# A minibinder against a bacterial pyruvate, phosphate dikinase regulatory protein

The target, a putative pyruvate, phosphate dikinase regulatory protein: MAQAAPTYHIYAVSDATGELAMNLSFAALRQFKIENVNIVRKARITDQPKMAQVISEAKKKHAIIIFTFVGYHLREQFLEECSKQEVVAVDIMGPVMDVLTTYLHSHPSDEPGLKYKLTNEYFRRQEAIEFTVKHDDGMGLDTLAQADIVLLGISRTSKTPLSVYLAFRGHKVANIPLVREVPIPQELEQVDRSKLIGLTINAEKLVQLRETRLVKLGRPLSEEYASFDRINDELTYARKVFEQLGGVPNIDVTAKAIEEIATEVLLALGK

The starting minibinder, 73 residues long: SLTSAERDIIDKVFSAALGAAKDAKSGSPDAPLKYPQQMARLERLKKRAAELIKDPKILDRVLSIVPYILDGD

Modelled complex:
């Protein structure tokens, strides 16, 4: 014996018109043989009071919410409020934006709330990037102790691209070049030794990388910069520096992707 | 201290450079089609960075870092 079914409610919610969420709901419902569904469109939901009101209304109707917010901050606020009020909500845009961000290697340019409201993760990343730019190639020694990670290495050991990659993970990175004729900075004594990572590389590979660099600069391949004997001297010097600093963990970057090197750095530092 | 707009454009420049470097190494069948477009986007972002970043030392540092990211050094 079939009992009369209650009217179901779907709240199609958006920071704009709500048309996308509503049309998706209609398209999805065509796969069901149910006629007692009411779709309620809630447009221009752009602030916390409006979010709380819409979600509370949906809760009273025992509705589910299907929503589309373009901006990360509004999406997160809405999800938090839905969780707080224990209302079932389906985020359409978030998963799509996450996949596209990864696939395109780019953040959305239209992120609502950046002007007024930033997540801790976004703010940390932006601070890390600024720090890392200012501490590239031995710069910024007066604030070196503020680094989360200090990379030590000779020329062409991936210090710079690695430092940028780590900054994208929210780490403040300093990049200190080791040059045989230049003393290591005294400011390193003020850095927690547990933050130091040395970078090393196979000597023959380094000859190849430095020869490529000389070609790009239009300089002769006979220069000492790319000579095997000079490179072995530099690698030996770097090993001495790592020992003098108390046995700095070092990572061989030969033939490794930056992501792989970054994982090894973070593991070595217990991060 | 950099403004939010300055931090954002640096983020986009470095993100584009990291992506281009990754695709150049991947051996993906579509890399020869995507790489020129990614480099064109990177050049537009570098021009935008030159418009937004007021401190010439910071701009110079940002632009000098890009080739290292592309080369994987």
């Amino acid at each position: 014996m079939a009992q009369a079914a209650p009217t179901y409610h779907i709240y199609a919610v958006s920071d704009a018109t709500g048309e996308l969420a509503m049309n998706l709901s209609f398209a999805a419902l065509r796969q069901f043989k149910i006629e007692n569904v009411n779709i309620v469109r809630k447009a221009r939901i752009t602030d916390q009071p409006k979010m709380a009101q819409v979600i509370s209304e949906a809760k009273k109707k025992h509705a589910i919410i299907i929503f589309t917010f373009v901006g990360y901050h509004l999406r997160e606020q809405f999800l938090e409020e839905c969780s707080k009020q224990e209302v079932v909500a389906v985020d359409i845009m978030g998963p799509v934006m996450d996949v596209l961000t990864t696939y395109l290697h780019s953040h959305p340019s239209d992120e609502p709330g950046l002007k007024y409201k930033l997540t801790n993760e976004y703010f940390r990343r932006q601070e890390a990037i600024e720090f890392t730019v200012k501490h590239d190639d031995g710069m910024g020694l007066d604030t070196l102790a503020q680094a989360d990670i200090v990379l030590l290495g000779i020329s062409r050991t991936s210090k710079t691209p690695l430092s940028v990659y780590l900054a994208f993970r929210g780490h403040k990175v300093a990049n200190i070049p080791l040059v045989r004729e230049v003393p290591i900075p005294q400011e390193l004594e003020q850095v927690d030794r547990s933050k130091l990572i040395g970078l090393t590389i196979n000597a023959e590979k380094l000859v190849q990388l430095r020869e490529t660099r000389l070609v790009k600069l239009g300089r002769p391949l006979s220069e000492e910069y790319a000579s095997f004997d000079r490179i072995n001297d530099e690698l030996t010097y770097a090993r001495k520096v790592f020992e003098q600093l108390g046995g700095v963990p070092n990572i061989d970057v030969t033939a490794k992707a930056i992501e792989e090197i970054a994982t090894e750095v973070l593991l070595a530092l217990g991060k | 201290s950099l403004t939010s707009a300055e931090r954002d454009i640096i983020d986009k420049v470095f993100s584009a450079a990291l992506g281009a470097a990754k695709d150049a190494k991947s051996g993906s069948p579509d890399a020869p089609l995507k790489y020129p477009q990614q480099m064109a986007r990177l050049e537009r972002l570098k021009k935008r960075a030159a418009e937004l970043i007021k401190d010439p030392k910071i701009l110079d540092r940002v632009l000098s870092i890009v080739p290292y990211i592309l080369d994987g050094d």

The site centered on a nonpolar surface formed by target Ile129, Val133, Val164 and Phe168. The binder covered it with Phe14 and Leu18 from helix 1 and Val62, Ile65 and Ile69 from helix 3. Around the rim, binder Arg7, Asp11 and Arg61 formed salt bridges with target Glu130, Arg125 and Asp136, respectively, and the binder's acidic C-terminus met target Arg156.

All structures were computer models and all binding outcomes were predictions drawn from them, not measurements.

## The polar rim and the binder's C-terminal loop

Round 1 considered R61F/G72S, which greatly worsened predicted binding. In helix 3, binder Arg61 had rested against target Val133 while pairing with Asp136, and in the C-terminal loop the backbone of Gly72 had hydrogen-bonded to target Ser158. Phenylalanine cannot form a salt bridge, and serine allows fewer backbone shapes than glycine. Either could have mattered, but the variant could not be placed reliably on the target. The starting design was kept.

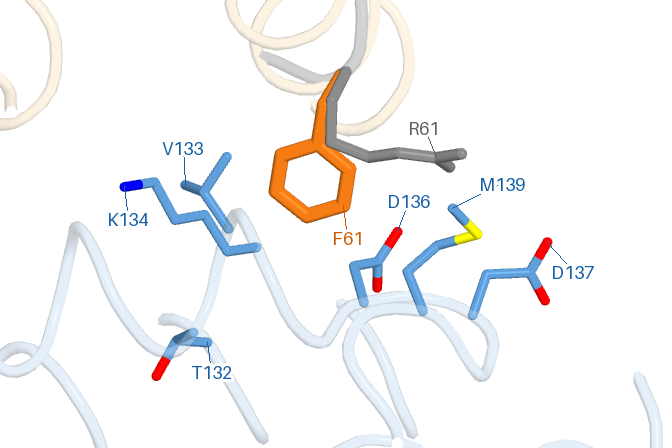
R61F is overlaid on the earlier pose, with the old side chain gray, the new one orange, and target residues including Val133 and Asp136 blue. Throughout, dashed lines are the polar contacts of just the one model drawn; the text counts only contacts that most of the models share.

In round 2, the D11W variant was built from the best design so far and was predicted to be the weaker binder. Asp11, in binder helix 1, had paired with target Arg125 and touched Ile129 and Phe168. Tryptophan lay against the same residues but offered no charge. The pose shifted, adding a backbone hydrogen bond between binder Asp73 and target Thr160, which apparently did not make up for the lost salt bridge.

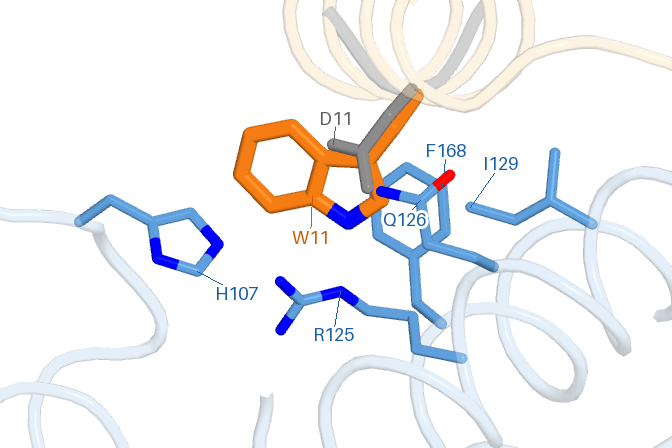
D11W is shown with target Arg125, Gln126, Ile129 and Phe168.

For K12R, in round 3, the computed result was essentially unaltered binding. Neither lysine nor arginine held a lasting target contact from this helix 1 position, and the positive charge was conserved, so the target probably met much the same surface. The swap was not kept.

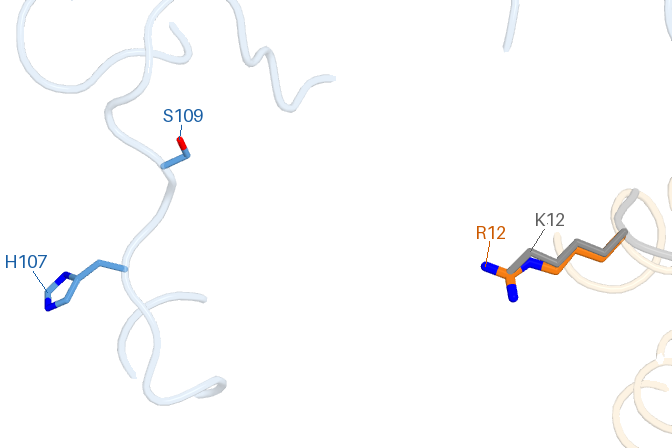
K12R is shown with target His107 and Ser109.

Under R61M, in round 4, predicted affinity fell steeply, and no dependable pose emerged. Methionine can mimic the nonpolar stem of arginine, which had lain on target Val133, but cannot pair with Asp136. This single swap suggested that the starting design relied on the charged end of Arg61, and that its loss could have been enough to explain round 1.

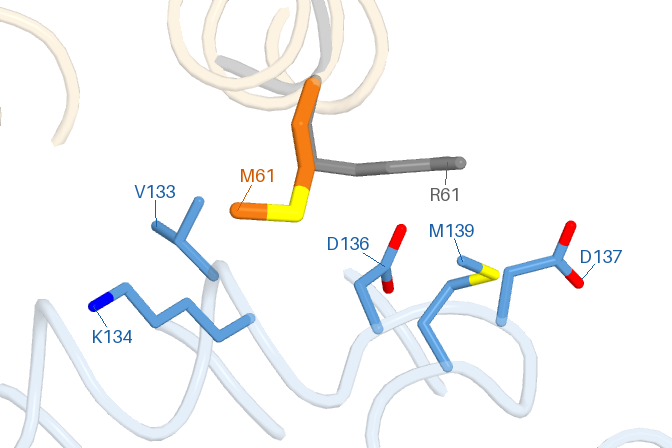
R61M is overlaid on the earlier pose beside target Val133, Asp136 and Met139.

When R7Y/Y68W was introduced in round 5, the predicted verdict was severe impairment. In binder helix 1, Tyr7 touched target Tyr122, Gln126 and Ile129 but gave up arginine's salt bridge to Glu130. In helix 3, Trp68 simply leaned on target Thr160, as tyrosine had. The binder also moved, and its Asp11 lost contact with target Phe168. The missing charge pair was a plausible cause, though the bulkier tryptophan could have contributed.

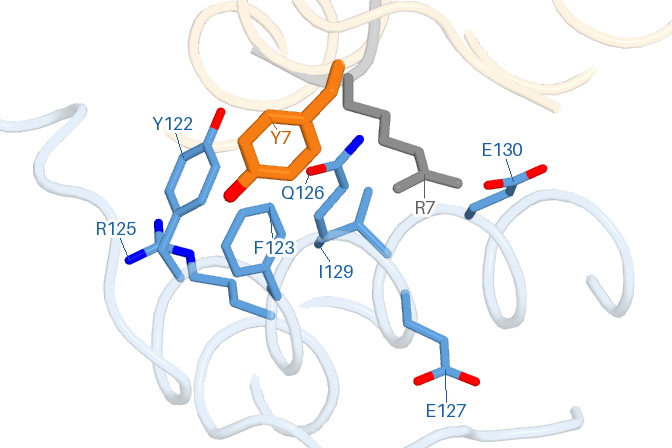
R7Y is shown with target Tyr122, Gln126, Ile129 and Glu130.

Round 6 considered D8E/V13A, which made modeled binding much worse. Both swaps lay in binder helix 1, where Asp8 had only grazed target Tyr122 and Gln126, and Val13 had made no persistent contact. The variant had no trustworthy pose, and the old contacts did not explain so large a loss.

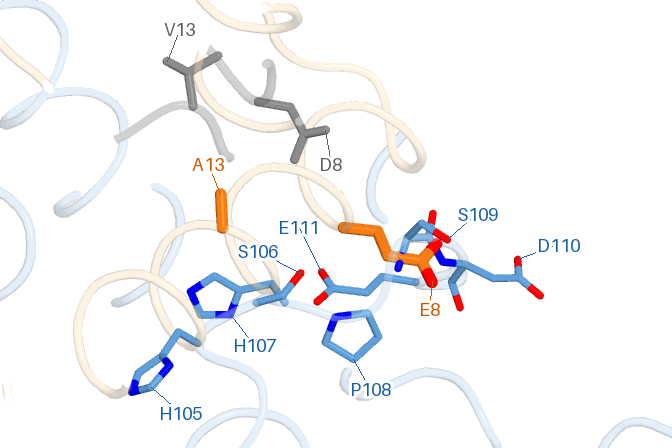
D8E/V13A is overlaid on the earlier pose with target residues His105 through Glu111.

The R7Q/G72L variant of round 7, again built from the starting design, was predicted to bind more weakly. Binder Gln7 stayed against target Gln126, but reached Glu130 through a hydrogen bond in place of a salt bridge. Binder Leu72 exchanged glycine's backbone hydrogen bond to target Ser158 for packing against Pro161 and Ile258. Binder Asp11 again left target Phe168. The result fit a preference for Arg7, Gly72 or both, since neither position was ever changed alone.

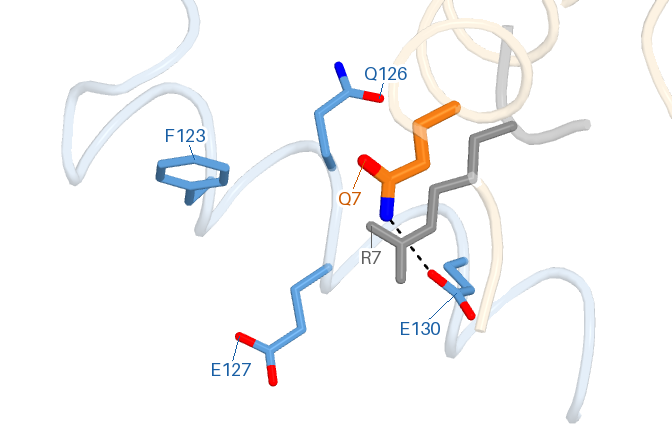
R7Q is shown with target Phe123, Gln126, Glu127 and Glu130.

## The middle of binder helix 3

Computed binding for I65Y, in round 8, was far weaker. Binder Ile65 had fitted among target Val133, Asp136 and Thr160. Tyrosine is longer, with a rigid ring and a polar tip, and probably did not suit that space, although there was no reliable pose to confirm a clash.

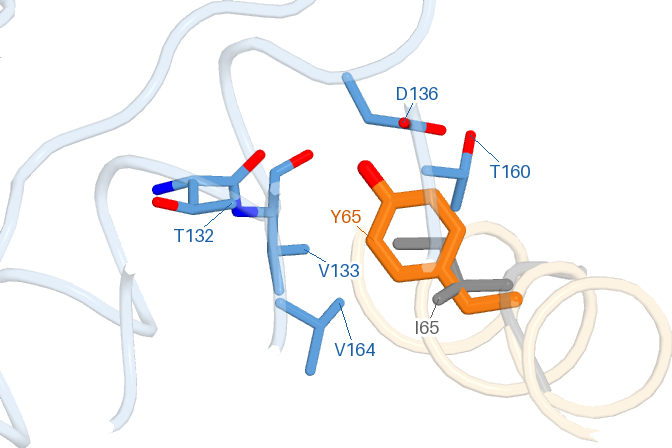
I65Y is overlaid on the earlier pose among target Val133, Asp136, Thr160 and Val164.

Under R61N/I65H, in round 9, expected affinity dropped sharply, and the binder's placement was again uncertain. Asparagine is short and neutral, a poor substitute for arginine beside target Asp136, while histidine put a polar ring where isoleucine had met target Val133. Their effects could not be separated, but single swaps had already marked both positions as sensitive.

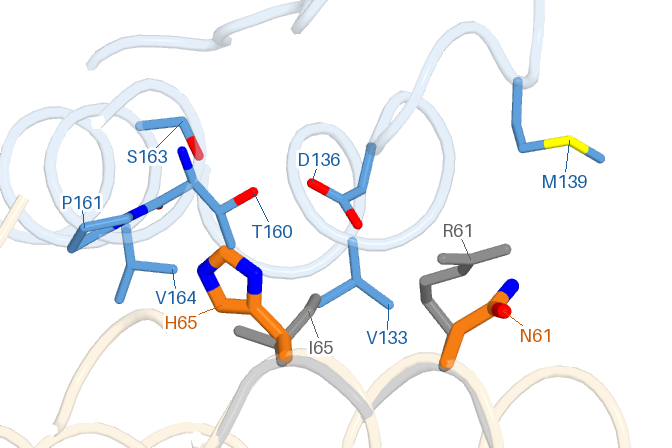
R61N/I65H is overlaid on the earlier pose near target Val133, Asp136, Met139 and Thr160.

## The edge of binder helix 1

When I10V was introduced in round 10, the prediction was little or no change. Binder Ile10 had only brushed target Ile129 and Val133, and valine did likewise. Trimming one carbon from so light a contact seemed to cost little.

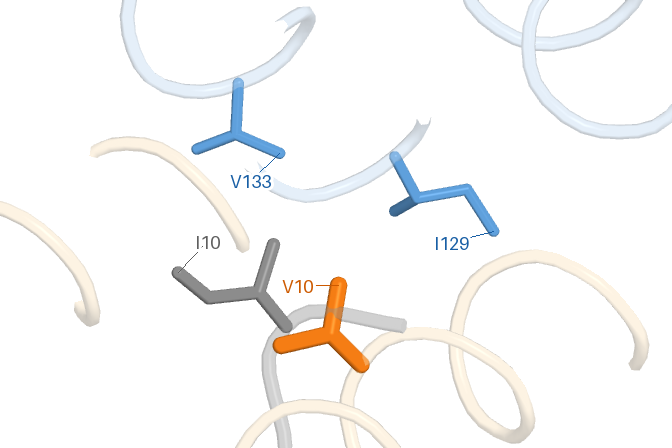
I10V is shown with target Ile129 and Val133.

The D8M variant of round 11 was modeled as neither clearly stronger nor weaker. Although the pose shifted, methionine skimmed target Tyr122 and Gln126 just as aspartate had. The negative charge at binder position 8 therefore appeared dispensable here. The starting sequence remained the best design so far.

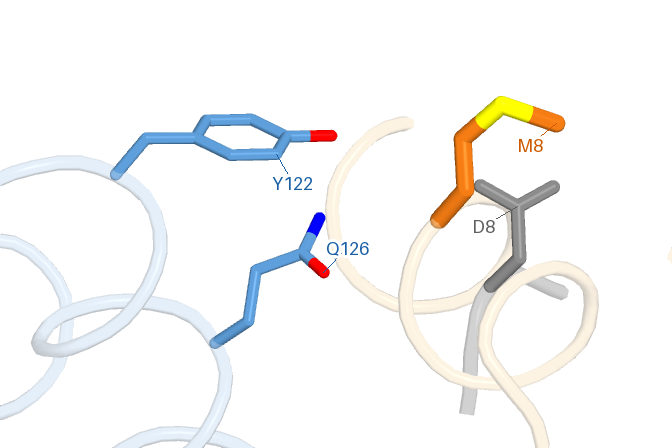
D8M is shown with target Tyr122 and Gln126.

## Binder helices 2 and 3

Round 12 considered K34R/Y68R, which improved predicted binding and became the best design so far. In binder helix 2, Lys34 had lacked a stable partner. Arg34 lay along the target loop of Glu86, Val87 and Val88, forming a salt bridge with Glu86 and a hydrogen bond to its backbone. In helix 3, Arg68 kept tyrosine's contact with target Thr160 and added salt bridges to Asp136 and Asp137. Arginine's reach and broad charged group suit such acidic loops, but neither swap could be credited alone.

Other contacts changed too. Binder Leu18 gained target Pro161 and Val164, and binder Lys22 reached target Glu86. Binder Asp11 lost its packing against target Ile129 and Phe168, as did binder Arg61 against target Asp136.

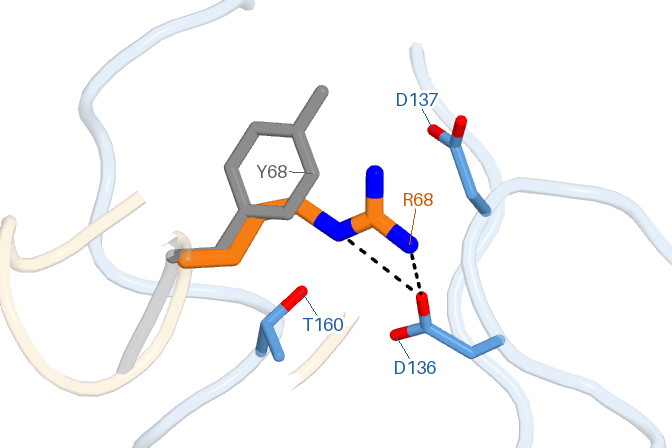
Y68R is shown with target Asp136, Asp137 and Thr160, with the old binder overlaid on the new pose.

## The binder's N-terminal loop and helices 1 and 2

For L2Y, added to that double variant in round 13, the computed result was tighter binding, and the swap was carried forward. Binder Leu2 had touched target Glu130 and hydrogen-bonded to it through its own backbone. Tyrosine preserved this and extended to target Val133 and Lys134, suggesting that the loop had room for a broad ring. Elsewhere, binder Ser15 gained a hydrogen bond to target Glu80, while binder Ile58 lost contact with target Lys134.

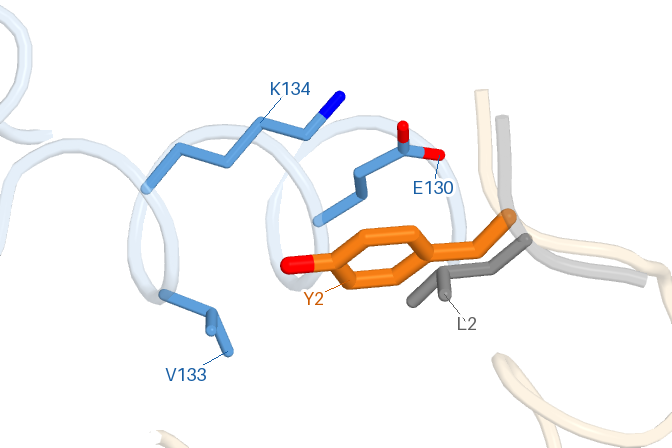
L2Y is shown with target Glu130, Val133 and Lys134.

Under L18V/Q38M, in round 14, predicted affinity moved downward from the best design so far, and the pair was dropped. In binder helix 1, Leu18 had spanned target Pro161, Val164, Tyr165 and Phe168, whereas the shorter valine reached only Phe168. In helix 2, Met38 still touched target Ser83 but lost glutamine's hydrogen bond to it. Thinner packing, the missing bond or both could have been responsible.

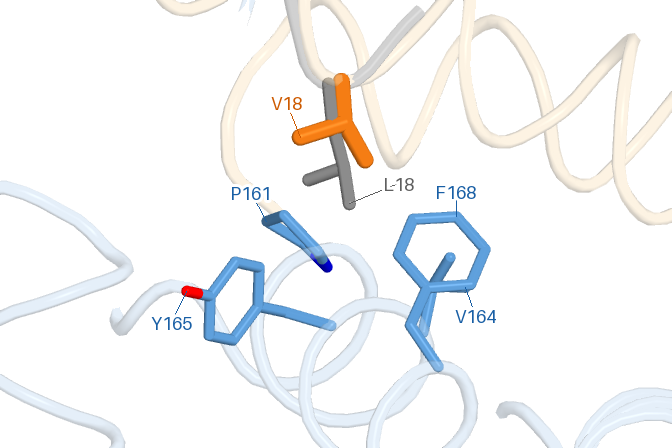
L18V is shown with target Pro161, Val164, Tyr165 and Phe168.

## The whole interface

The best design overall carried L2Y/K34R/Y68R. Its interface was modeled with confidence, and it was predicted to bind far better than the start.

Its sequence: SYTSAERDIIDKVFSAALGAAKDAKSGSPDAPLRYPQQMARLERLKKRAAELIKDPKILDRVLSIVPRILDGD

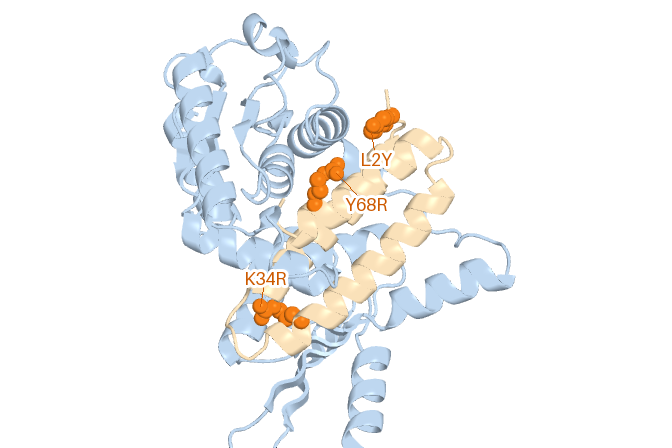
The final complex is shown with the target pale blue, the binder pale orange, and the L2Y/K34R/Y68R side chains as orange spheres.

The predictions favored a nonpolar center, with binder Phe14, Leu18, Ile65 and Ile69 covering target Ile129, Val133, Pro161, Val164 and Phe168, and an aromatic Tyr2 extending the packing toward target Lys134. Around it they favored complementary charges: arginine at binder positions 7, 34 and 68 facing target Glu130, Glu86 and Asp136, and aspartate at 11 and 73 facing target Arg125 and Arg156. Binder Arg61 resisted replacement in the starting design, although in the final model it lay on target Val133 and Met139, leaving Asp136 to Arg68. Phe14, Ile69 and Asp73 were never swapped, so their roles rested on modeled contacts alone.

The predictions disfavored replacing the binder's salt-bridging residues with neutral ones and placing rings at position 65. Less certainly, because those swaps came in pairs, they also disfavored shortening Leu18 and giving Gly72 a side chain.